# An antibody interface with a Serratia DUF1801 protein

The target is a DUF1801 domain-containing protein from Serratia, possibly a single domain of it. The binding site spans helical surfaces and neighbouring loops. The binder is an antibody Fv with heavy (HC) and light (LC) chains, each numbered sequentially rather than by an antibody scheme.

Target sequence: MVQQVRRIAAACGNGVTESVKYGGIMFAHSQFFCGVFAYRHHVTVEFGHGYRLADSHNQLEGSGQYRRHIKLHSPAEVKSKHLADYIQQAYALTTG

Starting design: VH: EVKLVESGGDLVKPGGSLKLSCAASGFTFSSSIMSWVRQTPDKRLEWVATIFPIGGSTYYPDSVKGRFTISRDNAKNTLYLQIDSLKSEDTAIYFCARVGYGIALSYWGQGTSVTVSS VL: DIVMTQSPATLSVTPGDRVSLSCRASQTINKNLHWYQQKSHESPRLLIKFASELASGIPSRFSGSGSGSDFTLSINSVEPEDVGVYYCQNTRTGPYTFGGGTKLEIK

Here is the predicted structure of the unmutated complex.
Amino acid sequence: MVQQVRRIAAACGNGVTESVKYGGIMFAHSQFFCGVFAYRHHVTVEFGHGYRLADSHNQLEGSGQYRRHIKLHSPAEVKSKHLADYIQQAYALTTG
Amino acid sequence: EVKLVESGGDLVKPGGSLKLSCAASGFTFSSSIMSWVRQTPDKRLEWVATIFPIGGSTYYPDSVKGRFTISRDNAKNTLYLQIDSLKSEDTAIYFCARVGYGIALSYWGQGTSVTVSS
Amino acid sequence: DIVMTQSPATLSVTPGDRVSLSCRASQTINKNLHWYQQKSHESPRLLIKFASELASGIPSRFSGSGSGSDFTLSINSVEPEDVGVYYCQNTRTGPYTFGGGTKLEIK
Repeated sequence: MVQQVRRIAAACGNGVTESVKYGGIMFAHSQFFCGVFAYRHHVTVEFGHGYRLADSHNQLEGSGQYRRHIKLHSPAEVKSKHLADYIQQAYALTTG
Repeated sequence: EVKLVESGGDLVKPGGSLKLSCAASGFTFSSSIMSWVRQTPDKRLEWVATIFPIGGSTYYPDSVKGRFTISRDNAKNTLYLQIDSLKSEDTAIYFCARVGYGIALSYWGQGTSVTVSS
Repeated sequence: DIVMTQSPATLSVTPGDRVSLSCRASQTINKNLHWYQQKSHESPRLLIKFASELASGIPSRFSGSGSGSDFTLSINSVEPEDVGVYYCQNTRTGPYTFGGGTKLEIK
């Protein structure tokens, strides 16, 4: 699951960088746009500005003012939860 | 400089088809979320399609779903809209737009005019 | 579908006036609300994103406010070049609906 997320984030565009922070992998293009974190029973993809993303698939979780996340319990959920669409929107927040 | 140039608008009869094109330059087209928006004669704006670059996901409102197909050719930096089973309600200026800031439309083309008339 | 309602339909003003344009959503859309300006014979352009943030190159006389379902676009001193139609758009969920527009004109 983590490697699927890394491939999607890297494919968003030239200049996407990775760094290991907070027990996970953060992805940046001038600014961080998402991170991936492995837990015992799931993987979480976090969006620091998740409140700005369109959520037509109703997959964004979180009750905070800004942050949203998507939990992945299997590799198949990367596709079934439309993760690539959310990551690409988050990347688009960084490009203007 | 971002440029979006639409073409392919025409006068067609109800039930007909057209394929619209949008030539893109000044940005990395292959990494961009792209949309089509139309403006009807009463000046209302309607979103009609969005395509994502990774995975190729496409989205439509119910009013055009099944009749409109958005597609892209990244090698040619070109966005397309196939519009089938045309109705008089589809008469509009069709704009190509680059998505930025989530789904917001940060750059718009000049538009191409489609008229559906008996 | 989220219905976006703009008022007034037309606003006639004198240069230098402060004006406010209203946009209301039929459901809460948080701050996923964007404003576009369309001048005569031109394509729309992005004016304000996420309710309150100016887009690149937009003059500081424009501002936006609101959250949830009630939003306002303000021009603190209207200039003749501001004549046009102003549209709001929901982007919280699809379909990404626009308001009907407010036409701004000079007396």

All structures and binding outcomes here are computed, not measured. Each trial modifies the best design so far, called the reference, and is compared with it. Residues without an HC or LC label belong to the target.

## The loops around the helical face

Trial 1 changes LC proline 95 to alanine, and the variant is predicted to bind about as well. Neither residue in this CDR-L3 position holds a steady target contact, although nearby LC Thr93 stops leaning on Ser56. The reference stays.

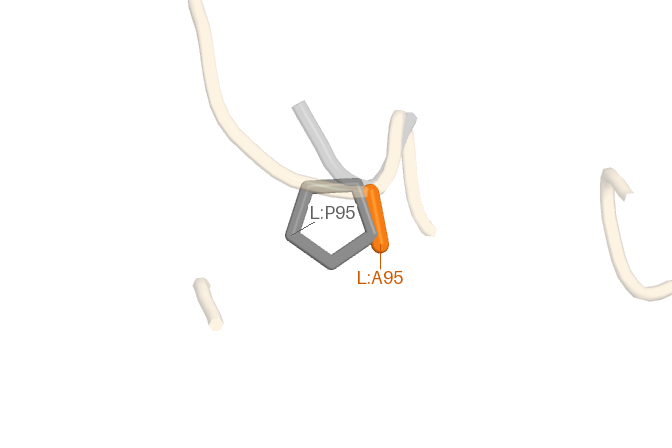
LC proline 95 to alanine, with the old side chain gray and the new one orange; target residues, blue in these close-ups, are too distant to appear. Here and below, any dashes link polar atoms that lie close in one sampled model; the text counts only contacts that most of the models share.

In trial 2, HC isoleucine 33 to valine would seem to leave predicted affinity lower. The CDR-H1 isoleucine rests against Gln88 and Gln89, whereas valine, one carbon smaller, holds neither. The extra reach probably matters, and isoleucine stays.

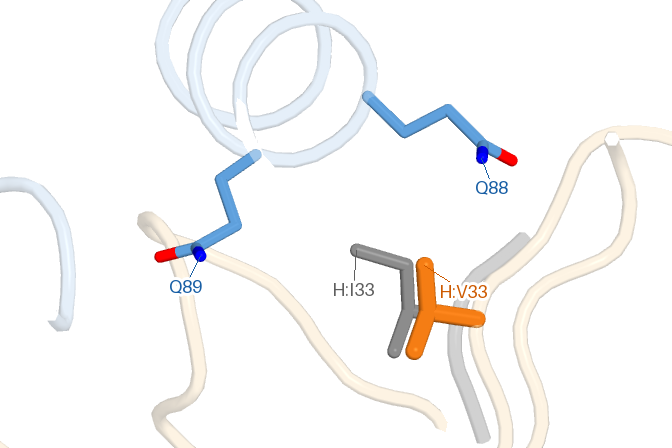
HC isoleucine 33 to valine, beside Gln88 and Gln89.

Trial 3, HC glycine 102 to phenylalanine, is predicted to be strongly affinity-lowering. This CDR-H3 glycine grazes Gln89, Ala92 and Leu93, and the variant cannot be placed reliably on the target. There may be no room for a ring, or the loop may need glycine's flexibility.

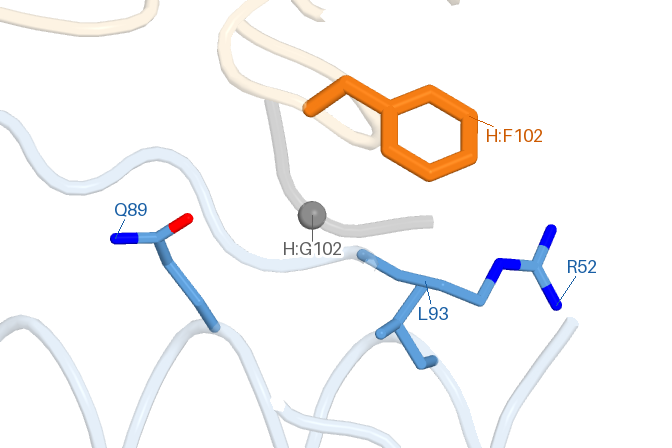
HC glycine 102 to phenylalanine, near Arg52, Gln89 and Leu93.

## The light chain and the central contacts

Trial 4 changes LC tyrosine 96 to glycine, and the predicted strength of binding grows. The CDR-L3 tyrosine touches Ala54 and hydrogen-bonds to Ser56, while glycine has no lasting contact. LC Thr93 trades its packing against Ser56 for a backbone hydrogen bond, and LC Gly94 loses its own bond there. These contacts do not readily explain the gain, though removing the ring may let the loop settle. This variant becomes the reference.

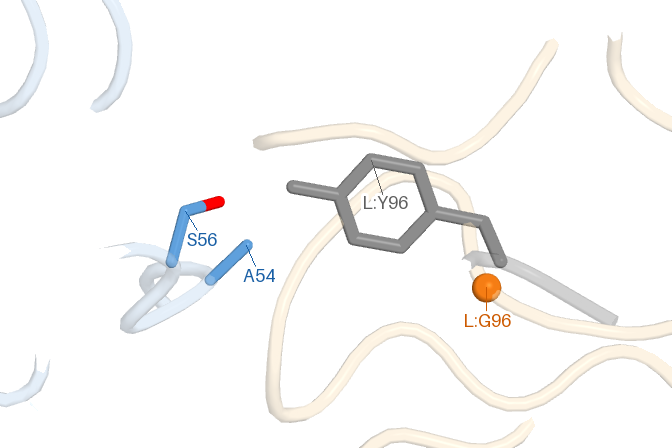
LC tyrosine 96 to glycine, beside Ala54 and Ser56.

Trial 5 combines HC isoleucine 103 to leucine, LC asparagine 32 to glutamate, LC phenylalanine 50 to glutamine and LC glycine 94 to tyrosine. In silico, it looks like a large downgrade. HC Leu103 keeps Gln89 but loses Ala54. LC Glu32 lies against Arg52, giving up asparagine's hydrogen bond to the Tyr51 backbone. LC Gln50 only brushes Arg52, where phenylalanine covers both Arg52 and Leu93, and LC Tyr94 adds little. Backbone bonds from CDR-L3 to Asp55 and Ser56 also vanish. The losses are too widespread to blame on one change.

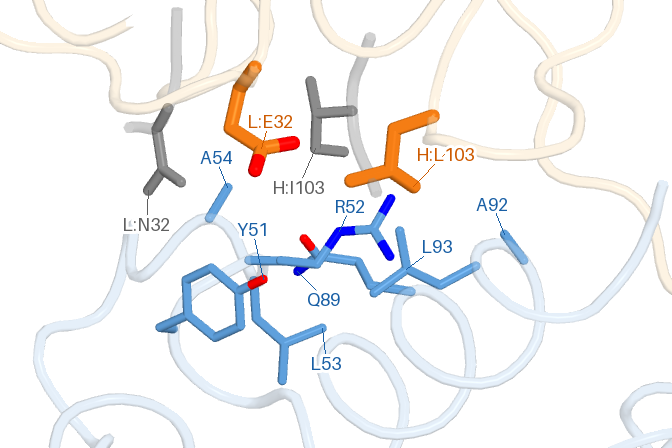
HC isoleucine 103 to leucine and LC asparagine 32 to glutamate, with target residues including Tyr51, Arg52, Ala54 and Gln89.

Trial 6 brings together HC proline 53 to alanine, HC isoleucine 103 to tyrosine, LC phenylalanine 50 to tyrosine and LC glycine 94 to glutamate. The variant is predicted to bind far worse. HC Ala53 swaps packing against Gln88 for a backbone hydrogen bond, and HC Tyr103 retains Ala54 and Gln89. LC Tyr50 bonds to the Tyr51 backbone but leaves Leu93, while the LC Glu94 backbone bonds to Ser56. The contacts do not account for the drop, a reminder that new hydrogen bonds need not mean a better fit.

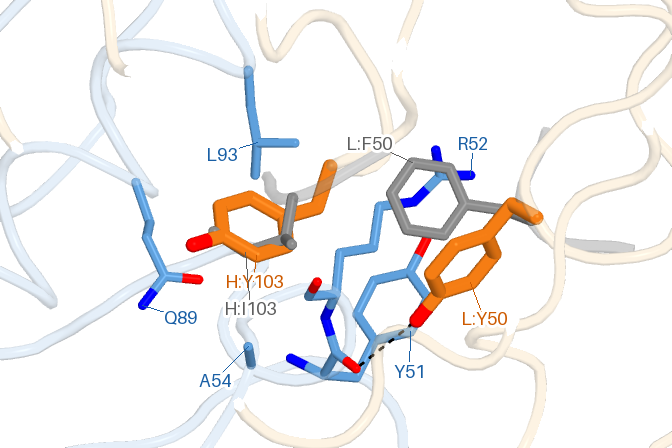
HC isoleucine 103 to tyrosine and LC phenylalanine 50 to tyrosine, among Tyr51, Arg52, Ala54, Gln89 and Leu93.

## The heavy chain near Gln88 and Gln89

In trial 7, HC phenylalanine 52 to proline would seem to leave predicted affinity far lower. The CDR-H2 ring spreads across Asp85, Gln88 and Gln89, and with proline no dependable binding arrangement emerges. Proline removes that broad surface and may also distort the backbone.

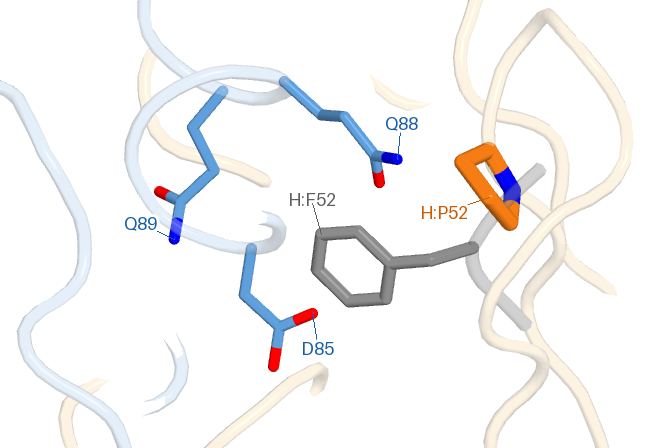
HC phenylalanine 52 to proline, facing Asp85, Gln88 and Gln89.

Trial 8, HC proline 53 to tyrosine, is predicted to be affinity-enhancing. Proline touches only Gln88. Tyrosine keeps that contact, adds a hydrogen bond from its own backbone to Gln88, and reaches Cys12, lying against it and bonding to its backbone. A long ring with a polar tip seems suited to bridging these helices. This variant becomes the reference.

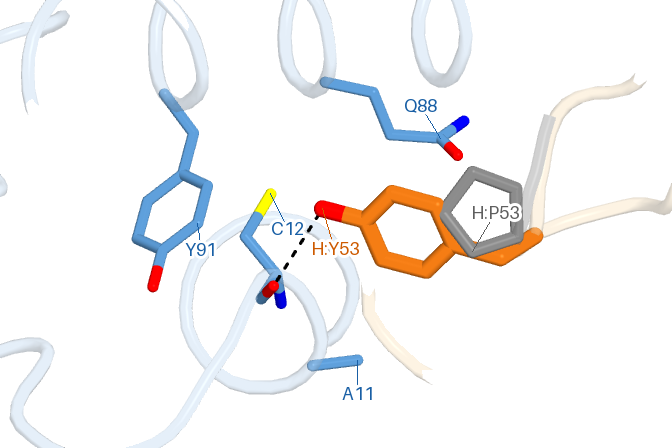
HC proline 53 to tyrosine, among Ala11, Cys12, Gln88 and Tyr91.

Trial 9 changes HC alanine 104 to valine, and the predicted strength of binding persists. Neither side chain at this CDR-H3 position engages the target steadily, which probably explains the tolerance. The reference is unchanged.

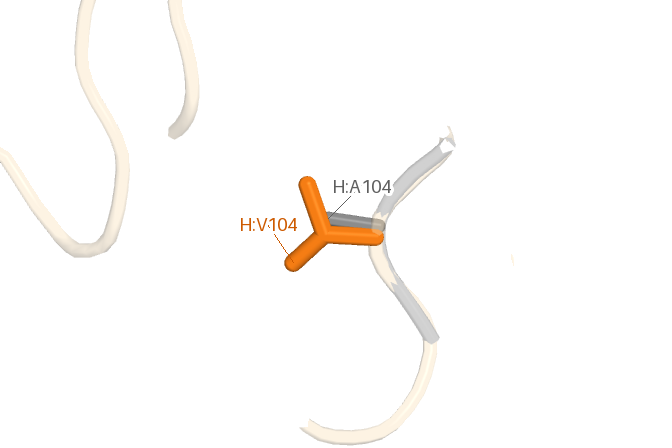
HC alanine 104 to valine, with no target residue close enough to draw.

Trial 10 changes HC tyrosine 53 to leucine, which in silico looks like a large downgrade. Leucine preserves the packing and backbone bond with Gln88 but loses Cys12. New bonds from HC Ser31 to the Cys12 backbone and HC Ser106 to the Gly96 backbone do not compensate. Tyrosine's advantage therefore seems to lie in reaching Cys12, and it stays.

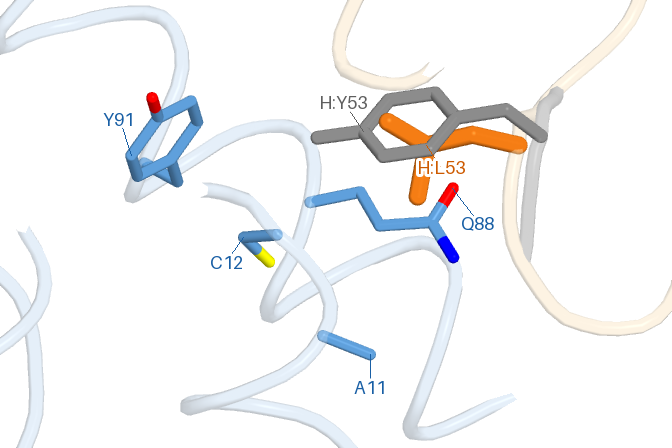
HC tyrosine 53 to leucine, among Ala11, Cys12, Gln88 and Tyr91.

## The edges near Thr95 and Ser56

Trial 11 combines HC serine 32 to tyrosine, HC alanine 104 to valine, LC alanine 55 to leucine and LC glycine 94 to isoleucine. The variant is predicted to bind better. HC Tyr32 reaches Thr95, where serine has no steady contact. LC Ile94 settles against Ala54 and makes a backbone bond to Ser56, residues that glycine merely skims. HC Val104 and LC Leu55 form no lasting target contacts.

Elsewhere, HC Tyr101 and HC Gly102 gain backbone-to-backbone bonds with Thr95 and Ala92 respectively, while HC Ile103 loses Ala54, LC Phe50 loses Leu93 and LC Thr93 loses its bond to Ser56. Closer seating of CDR-H3 may help, but no single change can be credited. All four carry forward into the new reference.

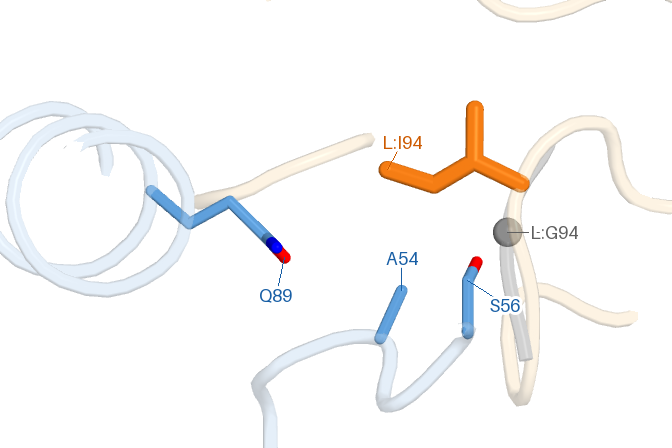
LC glycine 94 to isoleucine, near Ala54, Ser56 and Gln89.

In trial 12, HC serine 31 to glutamate, HC serine 57 to tyrosine, HC glycine 100 to threonine and LC isoleucine 94 to proline together would seem to leave predicted affinity far lower. HC Glu31 reaches Gly13 and the Asn14 backbone, and HC Thr100 meets Thr95 and Gly96. HC Tyr57 spreads over His82, Ala84 and Asp85, but its hydrogen bond goes to His82 instead of Asp85. LC Pro94, lacking a backbone NH, loses the bond to Ser56. HC Tyr101 also releases Thr95, and HC Ile33 releases Gln89. The added bulk may displace more useful contacts, though the cause is not isolated.

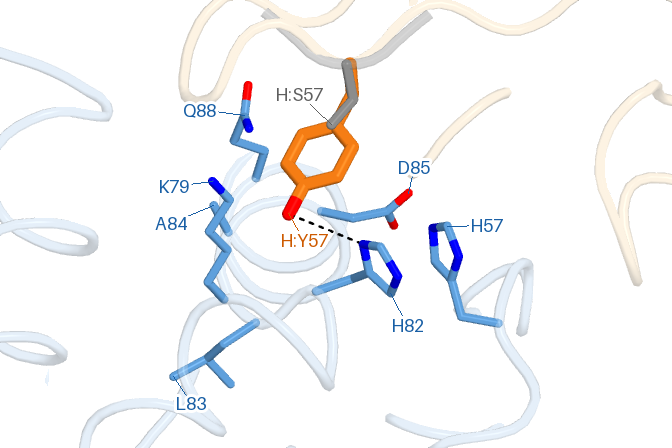
HC serine 57 to tyrosine, with target residues including His57, His82, Ala84 and Asp85.

## Around Asp85, Gln89 and Ala54

Trial 13, HC isoleucine 103 to valine, is predicted to be affinity-preserving. Valine keeps Gln89 and picks up Ala54, while HC Ile33 loses Gln89. Either branched side chain appears to fit, and the reference stays.

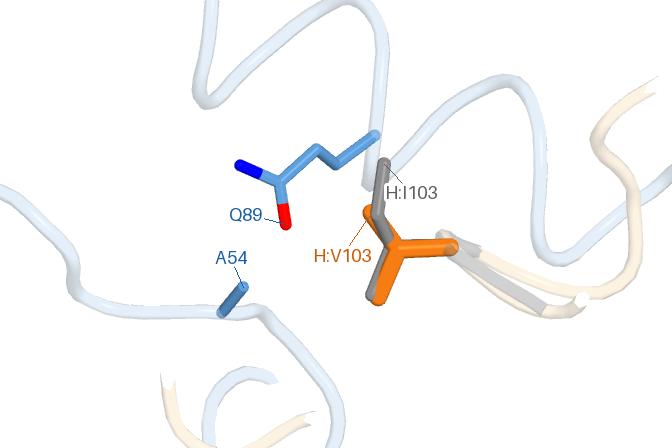
HC isoleucine 103 to valine, beside Ala54 and Gln89.

Trial 14 changes HC phenylalanine 52 to tyrosine, and the predicted strength of binding persists. The ring still covers Asp85, Gln88 and Gln89, and a hydrogen bond to Gln89 appears. That bond may only repay the cost of taking a hydroxyl out of water. Phenylalanine stays.

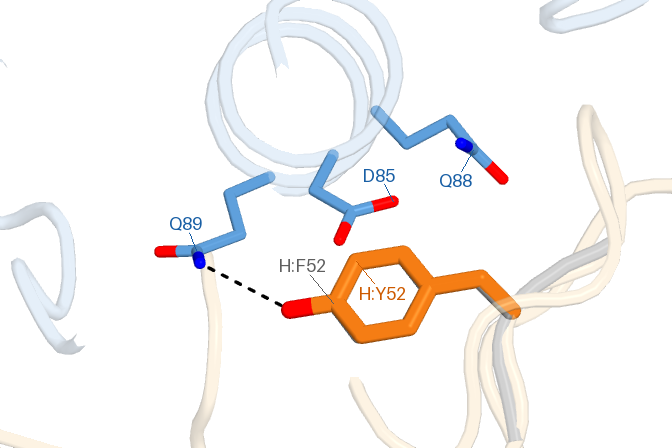
HC phenylalanine 52 to tyrosine, facing Asp85, Gln88 and Gln89.

Trial 15 combines HC serine 57 to asparagine, HC arginine 98 to tyrosine, LC threonine 91 to glycine and LC isoleucine 94 to arginine. In silico, it looks like a large downgrade. In the reference, HC Ser57 bonds to Asp85, HC Arg98 bonds to the Gly96 backbone, LC Thr91 grazes Ala54, and LC Ile94 engages Ala54 and Ser56. The variant yields no trustworthy complex, so its contacts cannot be assessed.

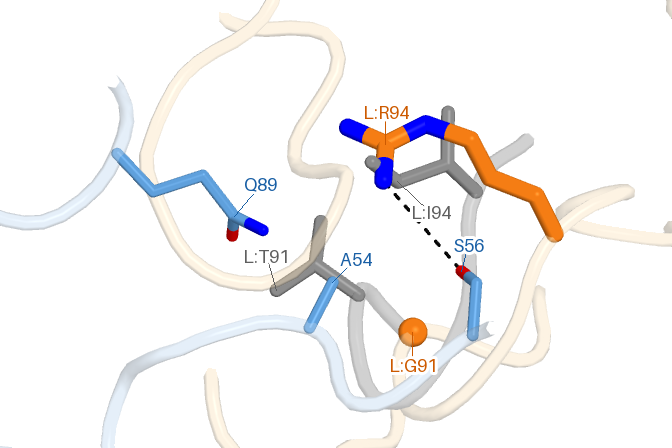
LC isoleucine 94 to arginine and LC threonine 91 to glycine, near Ala54, Ser56 and Gln89.

Trial 16 changes HC serine 57 to asparagine alone, and the variant is predicted to bind about as well. Asparagine maintains the hydrogen bond to Asp85 and also rests against it, so either small donor seems adequate. This change alone is unlikely to explain trial 15. The reference stays.

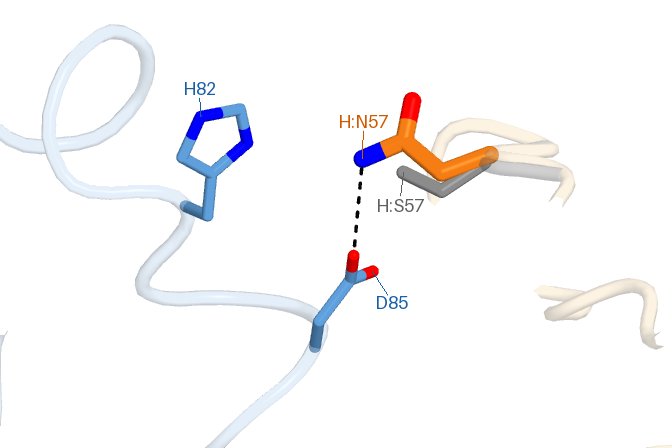
HC serine 57 to asparagine, near His82 and Asp85.

## What the target asks of a binder

The best design is the variant from trial 11, which also carries the changes from trials 4 and 8. It is predicted to bind far better than the start, through a confidently modelled interface.

Final design: VH: EVKLVESGGDLVKPGGSLKLSCAASGFTFSSYIMSWVRQTPDKRLEWVATIFYIGGSTYYPDSVKGRFTISRDNAKNTLYLQIDSLKSEDTAIYFCARVGYGIVLSYWGQGTSVTVSS VL: DIVMTQSPATLSVTPGDRVSLSCRASQTINKNLHWYQQKSHESPRLLIKFASELLSGIPSRFSGSGSGSDFTLSINSVEPEDVGVYYCQNTRTIPGTFGGGTKLEIK

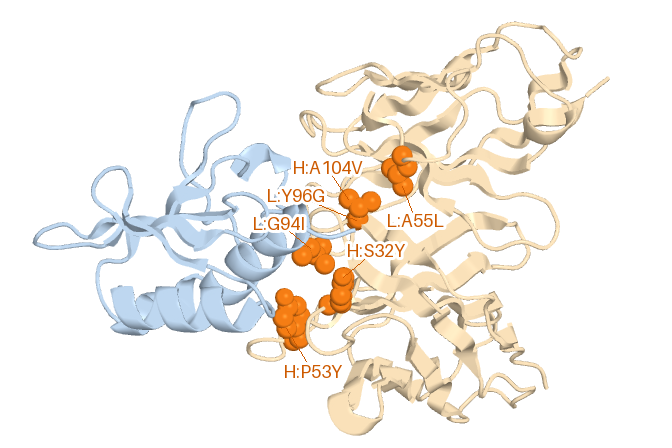
The final complex, with the target pale blue, the binder pale orange and side chains that differ from the start as orange spheres.

The predictions favor firm coverage of Asp85, Gln88 and Gln89: isoleucine at HC 33, an aromatic ring at HC 52, and isoleucine or valine at HC 103. They favor tyrosine at HC 53 to reach Cys12, and serine or asparagine at HC 57 to bond with Asp85. HC Ile54 and HC Tyr59 support this patch, though neither is varied.

Around Ala92, Thr95 and Gly96, the favored design uses HC Tyr32, HC Arg98 and the backbone of HC Tyr101 and HC Gly102. LC Phe50 and a salt bridge from LC Glu53 hold Arg52, while LC Ile94 meets Ala54 and Ser56. Of these, only HC Gly102 is tested alone. Nearby, glycine is preferred to tyrosine at LC 96.

The predictions argue against a bulky ring at HC 102, proline at HC 52, and shorter side chains at HC 33 or HC 53. Extra contacts elsewhere are no assurance of a better fit.